The starting design was a 66-residue minibinder whose two helices and connecting loop lay against an H-type lectin domain. All structures and binding effects described here were computed, and none was measured.

Target sequence: MSAKTPRYQIEYPTISDRVADAPAINQRQSQKIEELLTRIINSRQQGRVALGQYQPNQSYSAKVTFTRPFRKTPNIAVSCSNQRLRLAIYDVSASGFTYFCWNDTNAPNDASAYFDWIGSIDEFND

Starting sequence: SIDDLRELRKEIVDFIKKQNEFLEYIKSGKSDDDISEKSIEYWIKYNQKANDIILEFLEDIEEELQ

The two are predicted to dock like this:
Amino acid sequence: MSAKTPRYQIEYPTISDRVADAPAINQRQSQKIEELLTRIINSRQQGRVALGQYQPNQSYSAKVTFTRPFRKTPNIAVSCSNQRLRLAIYDVSASGFTYFCWNDTNAPNDASAYFDWIGSIDEFND
Amino acid sequence: SIDDLRELRKEIVDFIKKQNEFLEYIKSGKSDDDISEKSIEYWIKYNQKANDIILEFLEDIEEELQ
């Protein structure tokens, strides 16, 4: 009888297995490893959004759509490049999120402003 | 995440060690299987090659995620 690893359930042969069964056990092992790696790779996405120049007290809101939907609603972390701009995100789903950006200062920001985002899901803890 | 990859790598390294016990058992000739020595020799070579490939692939992915 084959065994499995405790967390990821990867099958491997033991001395109680028939040698004739070892190739099939190894095939299931390889398929499981490929599945796990695919889930890990697909559990994270990232991007950058150009914000441009905002006049004092100007705000703007828009949607960001992920290149590939997550399997479930991700956690999104953002970082804004400009000190005059306030950034919030909301309406987060598996397909994207909405951002709100506002210049709450008394002067326009530099037009090169952007924010970075990282989205991730916890594939293995529900 | 990089943490999930490291956990997966650890489990893969651990099962390779246990799988090597199986390989040593069949190389010793103590298995009571109705299987030719030629088939056993082929399986051992295949398994060792597969392990090498998996370990190399894990190193490559970790470098990309670092």
């Amino acid at each position: 009888m084959s065994a499995k690893t405790p967390r990821y359930q990867i099958e491997y042969p033991t001395i109680s297995d028939r040698v004739a069964d070892a190739p099939a056990i190894n095939q299931r092992q390889s398929q499981k490893i490929e599945e796990l790696l695919t889930r890990i790779i697909n559990s994270r996405q990232q991007g950058r959004v150009a914000l441009g120049q905002y006049q004092p007290n100007q705000s703007y809101s828009a949607k960001v759509t992920f290149t590939r939907p997550f399997r479930k609603t991700p956690n999104i972390a953002v970082s804004c490049s400009n000190q005059r701009l306030r950034l919030a995100i909301y309406d987060v789903s598996a397909s994207g999120f909405t951002y709100f950006c506002w210049n709450d200062t008394n002067a326009p920001n530099d037009a090169s402003a952007y924010f970075d985002w990282i989205g991730s899901i916890d594939e293995f803890n529900d | 995440s990089i943490d999930d990859l490291r956990e997966l790598r650890k489990e893969i390294v651990d099962f390779i060690k246990k799988q090597n016990e199986f390989l040593e058992y069949i190389k010793s000739g103590k298995s009571d299987d109705d299987i030719s020595e030629k088939s056993i020799e082929y399986w051992i070579k295949y398994n060792q090659k597969a392990n090498d490939i998996i370990l190399e692939f894990l190193e490559d992915i970790e470098e990309e995620l670092q």

Binder helix 1 supplied most of the interface. Its Glu11 hydrogen-bonded to target Thr5 and the backbone of Arg7 and Tyr8, while its Leu5, Leu8 and Phe15 covered a largely nonpolar target surface including Tyr8, Ile10, Ile33, Leu36, Leu37 and Ile40. The loop rested on target Val19, and helix 2 met target Ala22, Asn26 and Leu37. Each design was made from the incumbent, the best design so far, and compared with it. Mutations, always in the binder, were carried forward only when a design became the incumbent.

## Design 1

The pair p.Glu11Lys + p.Glu21Gln came out far behind in the prediction. No reliable binding pose was obtained. Binder Glu21 had only grazed target Ile15, so the likelier cause was position 11, where lysine cannot accept hydrogen bonds from the target backbone as a carboxylate can.

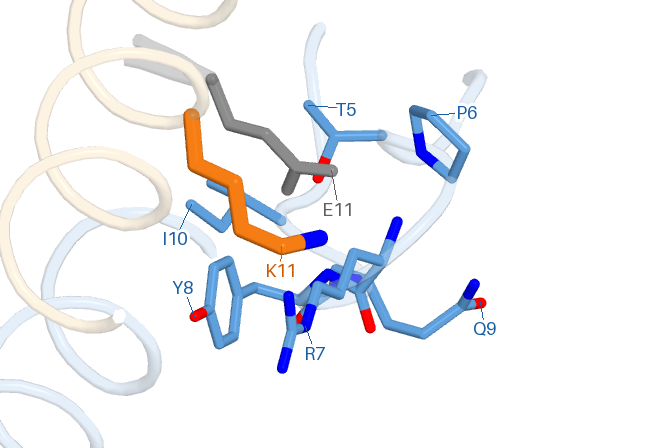
The p.Glu11Lys variant laid onto the earlier pose near target Thr5 to Ile10, with the old side chain gray, the new one orange and target residues blue. Only one of the repeated predictions is pictured each time, with dashes for its possible hydrogen bonds; some don't hold up in repeat predictions, and the text doesn't count them.

## Design 2

With p.Ile12Leu, computed binding went down sharply. Binder Ile12, in helix 1, had made only marginal contact with target Ile10 and Ile33, yet the variant could not be placed with confidence. The contacts did not explain so large an effect from a shift in side-chain branching.

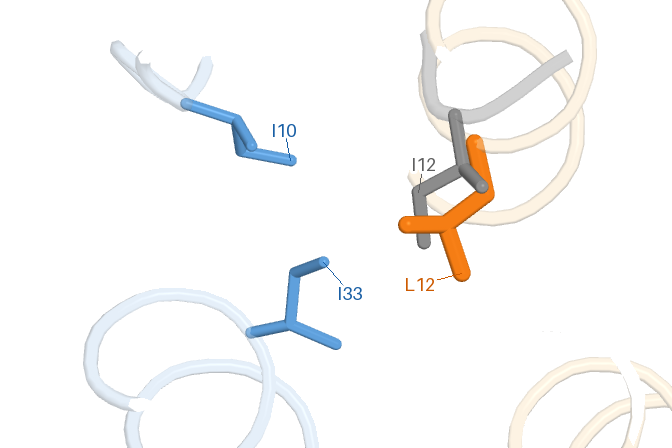
The p.Ile12Leu mutation beside target Ile10 and Ile33.

## Design 3

The calculation strongly disfavored p.Leu8Met + p.Asp33Leu. Binder Leu8 had nestled against target Tyr8, Leu36 and Leu37, and binder Asp33, in the loop, had hydrogen-bonded to the backbone of target Val19. The new pose was uncertain. Flexible methionine may have fitted the nonpolar patch less well, but the two mutations could not be separated.

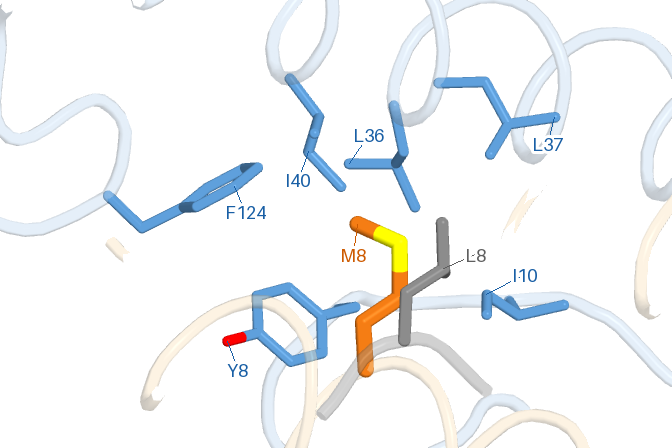
The p.Leu8Met mutation among target Tyr8, Leu36, Leu37 and Ile40.

## Design 4

By the model, p.Asp4Lys + p.Trp43Gln was less likely to bind. Binder Asp4 had touched target Ile40 and Phe124, and binder Trp43 had covered target Ala22 and Pro23. Lysine might have eased repulsion from nearby target Asp122, whereas glutamine gave up a broad nonpolar ring. Without a dependable pose, neither effect could be assessed.

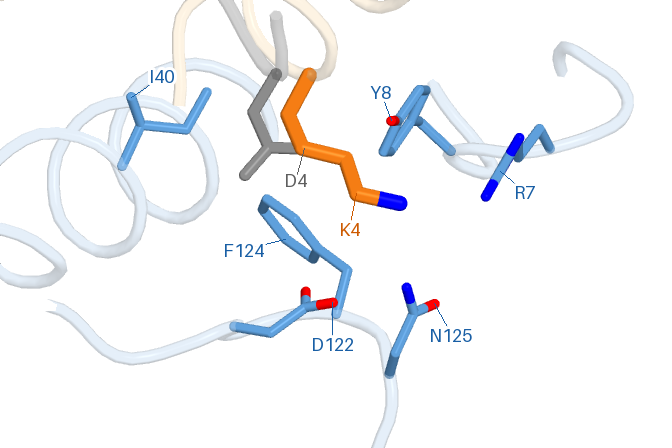
The p.Asp4Lys mutation near target Arg7, Ile40, Asp122 and Phe124.

## Design 5

The pair p.Phe22Tyr + p.Ala50Lys came out ahead in the prediction and became the incumbent. Binder Ala50, in helix 2, had lacked a consistent partner, but the longer lysine hydrogen-bonded to target Asn26, Gln29 and Ser30. Binder Tyr46 also gained a hydrogen bond to target Asn26. Binder Tyr22 stayed against target Pro13 and Thr14 but lost Ala22. The new polar contacts were a plausible source of the gain, although neither mutation was tested alone.

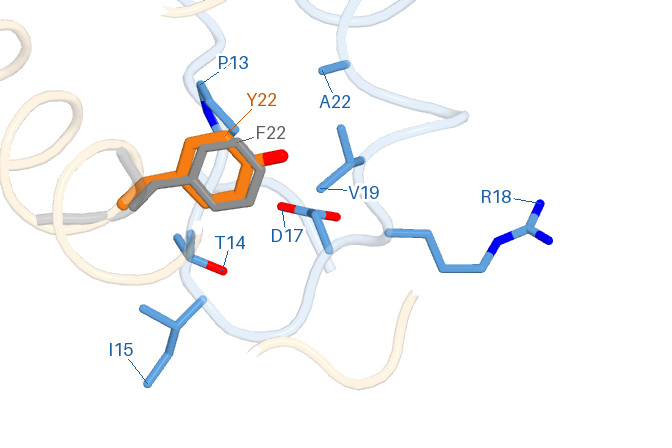
The p.Phe22Tyr mutation beside target Pro13, Thr14 and Ala22.

## Design 6

Computed binding fell steeply with p.Asp4Lys + p.Glu7Gln + p.Lys18Gln. The original helix 1 residues had contacted target Ile40 and Phe124, Tyr8, and Tyr12, respectively, and the variant found no convincing placement. Removing two acidic groups near target Arg7 may have spoiled the charge match there.

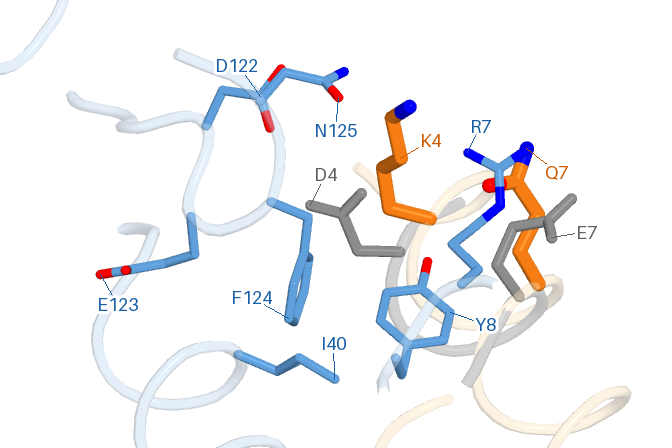
The p.Asp4Lys + p.Glu7Gln mutations near target Arg7, Tyr8 and Phe124.

## Design 7

The mutation p.Ile54Val was computed to be unfavorable. Shortening this helix 2 side chain removed its faint contact with target Ile33, and binder Lys50 lost its hydrogen bond to target Ser30. Isoleucine's extra carbon may have helped seat the helix.

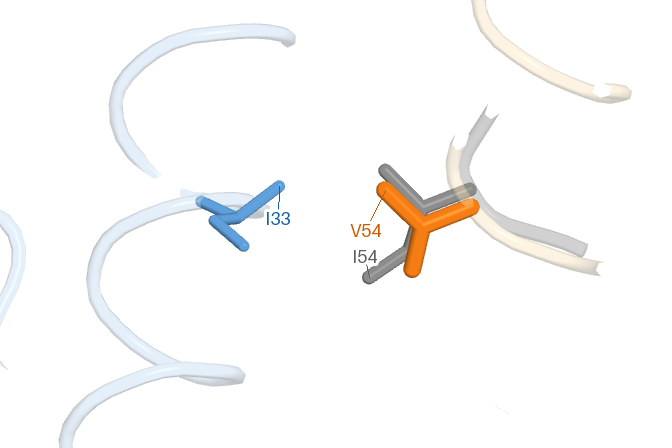
The p.Ile54Val mutation opposite target Ile33.

## Design 8

On its own, p.Glu11Tyr was strongly disfavored by the calculation. No trustworthy pose remained. Glutamate had hydrogen-bonded to target Thr5 and the backbone of Arg7 and Tyr8, an arrangement that a bulky, neutral phenol probably could not reproduce.

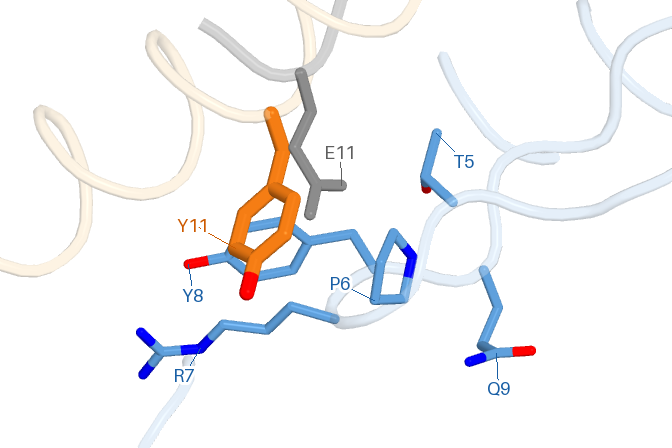
The p.Glu11Tyr mutation beside target Thr5 to Gln9.

## Design 9

The model rated p.Glu7Asp + p.Glu11Arg far less likely to bind. The complex was poorly defined. Aspartate shortened a side chain that had leaned on target Tyr8, and arginine put a hydrogen-bond donor where an acceptor had been. Given Design 8, losing binder Glu11 was probably sufficient.

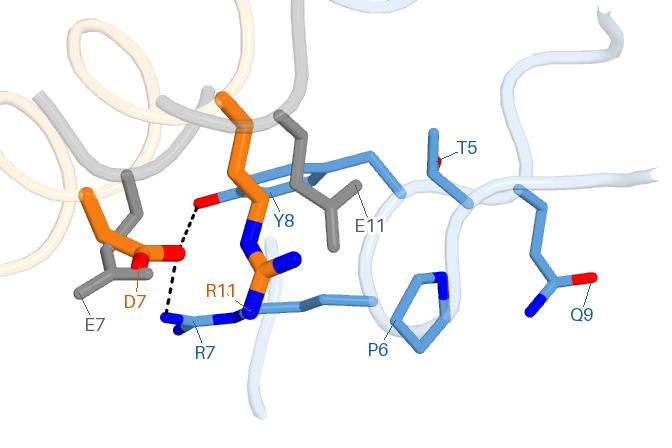
The p.Glu7Asp + p.Glu11Arg mutations along target Thr5 to Gln9.

## Design 10

The combination p.Leu5Phe + p.Phe15Trp + p.Tyr22Leu finished far behind in the prediction. It enlarged the side chain facing target Ile40, enlarged another surrounded by target Thr5, Ile10, Tyr12, Gln29 and Ile33, and removed the ring against target Pro13 and Thr14. Crowding or lost ring packing could have been responsible, but there was no reliable pose to distinguish them.

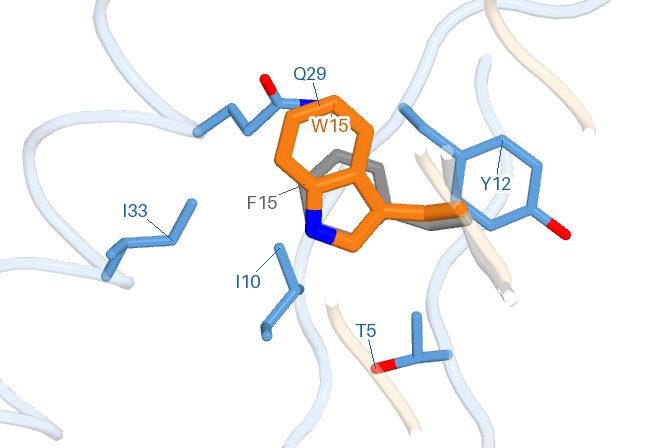
The p.Phe15Trp mutation among target Thr5, Ile10, Tyr12, Gln29 and Ile33.

## Design 11

With p.Leu65Arg, computed binding went up, giving a new incumbent. Near the end of helix 2, leucine had offered only a backbone hydrogen bond to target Arg44. Arginine formed a salt bridge with target Glu123, hydrogen-bonded to target Ser43 and the Ile40 backbone, and lay against target Ile40 and Arg44. Binder Ser1 and Ile54 gained contacts, while binder Leu8 and Ile61 lost some. Arginine's reach and charged tip apparently outweighed those losses and the like charge of target Arg44.

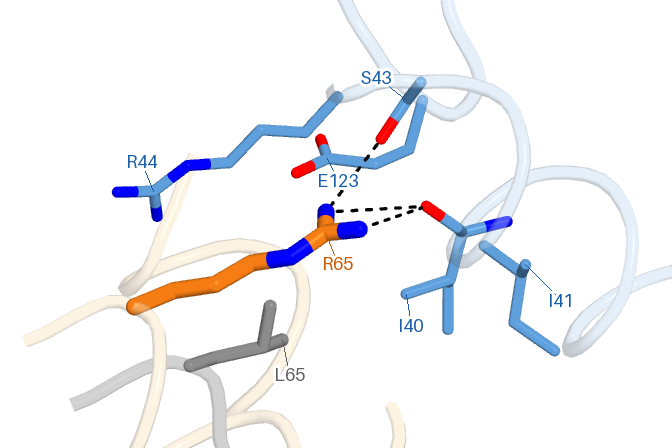
The p.Leu65Arg mutation near target Ile40, Ser43, Arg44 and Glu123.

## Design 12

The calculation disfavored p.Leu5Ala + p.Lys18Arg. Binder Ala5 still touched target Ile40 but no longer reached Glu123, while binder Arg18 remained against target Tyr12. Despite some gains elsewhere, binder Asp4 lost a salt bridge to target Arg7, and binder Ser1 its hydrogen bond to target Glu123. The smaller alanine may have let the start of helix 1 shift.

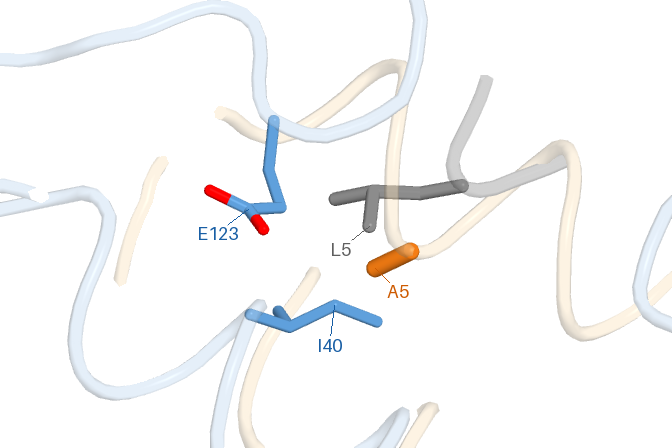
The p.Leu5Ala mutation beside target Ile40 and Glu123.

## Design 13

Computed binding went down with p.Asp14Glu. Aspartate had made no persistent contact, and the longer glutamate merely brushed target Thr5 and Pro6. Binder Phe15 lost contact with target Thr5, and binder Ser1 its bond to target Glu123, suggesting an unhelpful adjustment of helix 1.

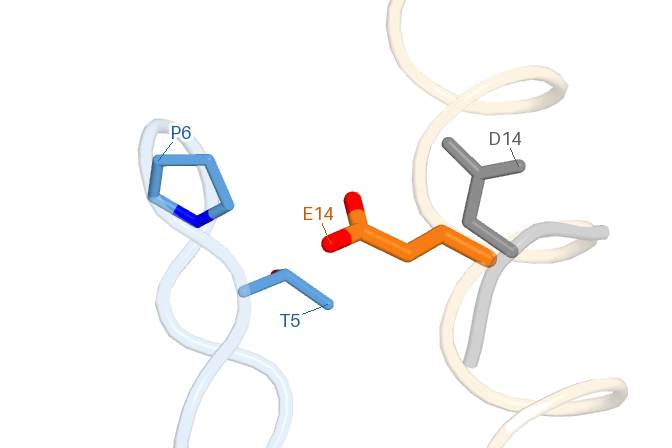
The p.Asp14Glu mutation near target Thr5 and Pro6.

## Design 14

The set p.Glu11Lys + p.Ile26Thr + p.Asp33Glu was computed to be highly unfavorable. The binder could not be positioned reliably. Its Ile26 and Asp33 had both contacted target Val19, so their replacement may have contributed, but loss of the binder Glu11 hydrogen bonds was again the simplest explanation.

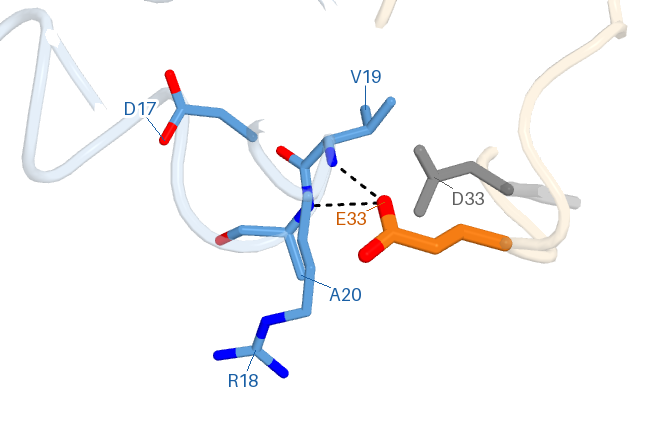
The p.Asp33Glu mutation beside target Asp17 to Ala20.

## Design 15

The pair p.Tyr46Ser + p.Glu64Tyr was much less likely to bind, by the model. Binder Tyr46 had rested on target Asn26 and hydrogen-bonded to it, and serine was presumably too short to do either. Binder Tyr64 found no steady partner where glutamate had skimmed target Arg44. Packing of binder Trp43 against target Pro23, and of binder Arg65 against target Ile40, also disappeared.

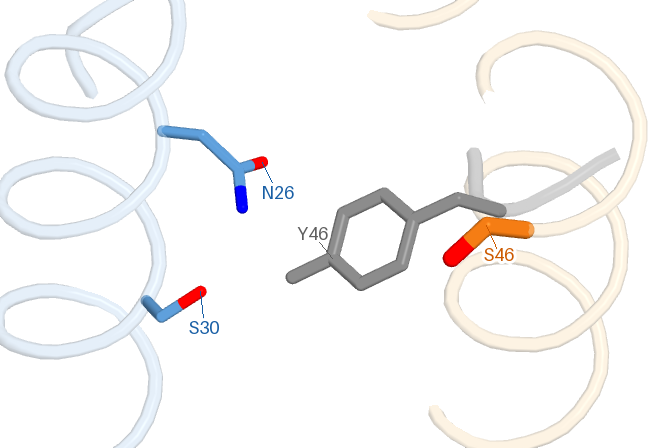
The p.Tyr46Ser mutation near target Asn26 and Ser30.

## Design 16

The calculation favored p.Leu5Ile + p.Gln19Asp + p.Asp33Lys, which became the incumbent. Binder Ile5 retained contact with target Ile40 and Glu123. Binder Asp19 kept the hydrogen bond to target Gln29 but lost Pro13, and binder Lys33 kept only the packing against target Val19. Elsewhere, binder Tyr22 gained contact with target Ala22 and a hydrogen bond to the target Asp17 backbone, while binder Phe15 and Trp43 lost some packing. The mutated residues gained no contacts, so the benefit may have been indirect and could not be assigned to any one of them.

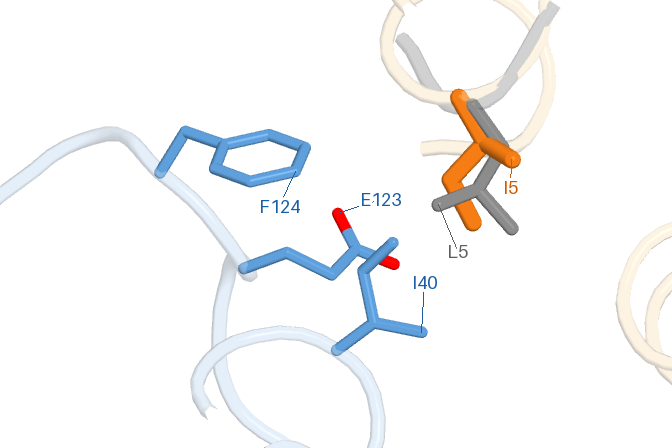
The p.Leu5Ile mutation beside target Ile40, Glu123 and Phe124.

## Design 17

The mutation p.Lys18Trp came out far behind in the prediction. Tryptophan lay against target Tyr12, as lysine had, but at the start of the binder Ser1 lost its bond to target Glu123 and Asp4 its packing against target Arg7. The local contacts did not account for the size of the drop.

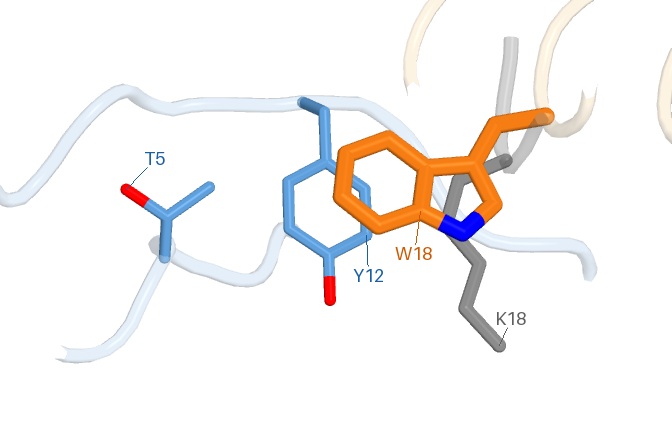
The p.Lys18Trp mutation near target Thr5 and Tyr12.

## Final design

Design 16 was the best overall and came out far ahead of the start in the prediction, with a confidently modelled interface. It carried p.Leu5Ile + p.Gln19Asp + p.Phe22Tyr + p.Asp33Lys + p.Ala50Lys + p.Leu65Arg.

Final sequence: SIDDIRELRKEIVDFIKKDNEYLEYIKSGKSDKDISEKSIEYWIKYNQKKNDIILEFLEDIEEERQ

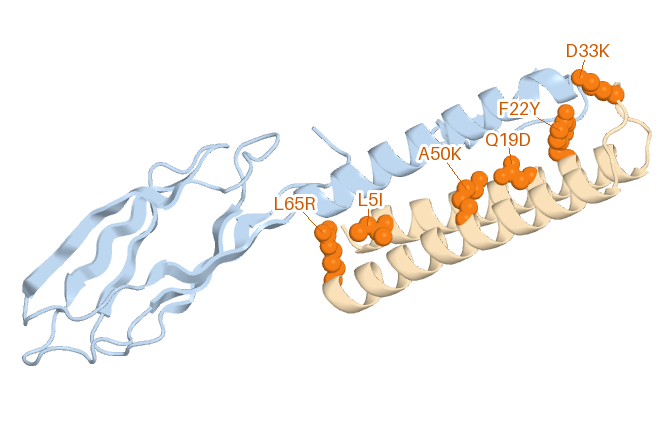
The final complex, with the target pale blue, the binder pale orange and side chains that differ from the start shown as orange spheres.

The predictions favored a nonpolar face bordered by polar anchors. Binder Ile5, Leu8, Phe15, Ile54, Phe57, Leu58 and Ile61 covered the target's hydrophobic stripe from Ile33 to Ile41. Among the anchors, single mutations supported glutamate at binder position 11, against the target Arg7 and Tyr8 backbone, and arginine at 65, reaching target Ser43 and Glu123. Combined mutations gave weaker support for tyrosine at binder position 22, against target Pro13, and for long hydrogen-bonding side chains at 46 and 50, facing target Asn26 and Gln29.

The calculations argued against replacing binder Glu11, placing tryptophan at 18, and even the conservative mutations tried at 12, 14 and 54. Larger rings at binder positions 5 and 15, lysine at 4, and smaller side chains at 43 and 46 were also disfavored, though each was tested only alongside other mutations.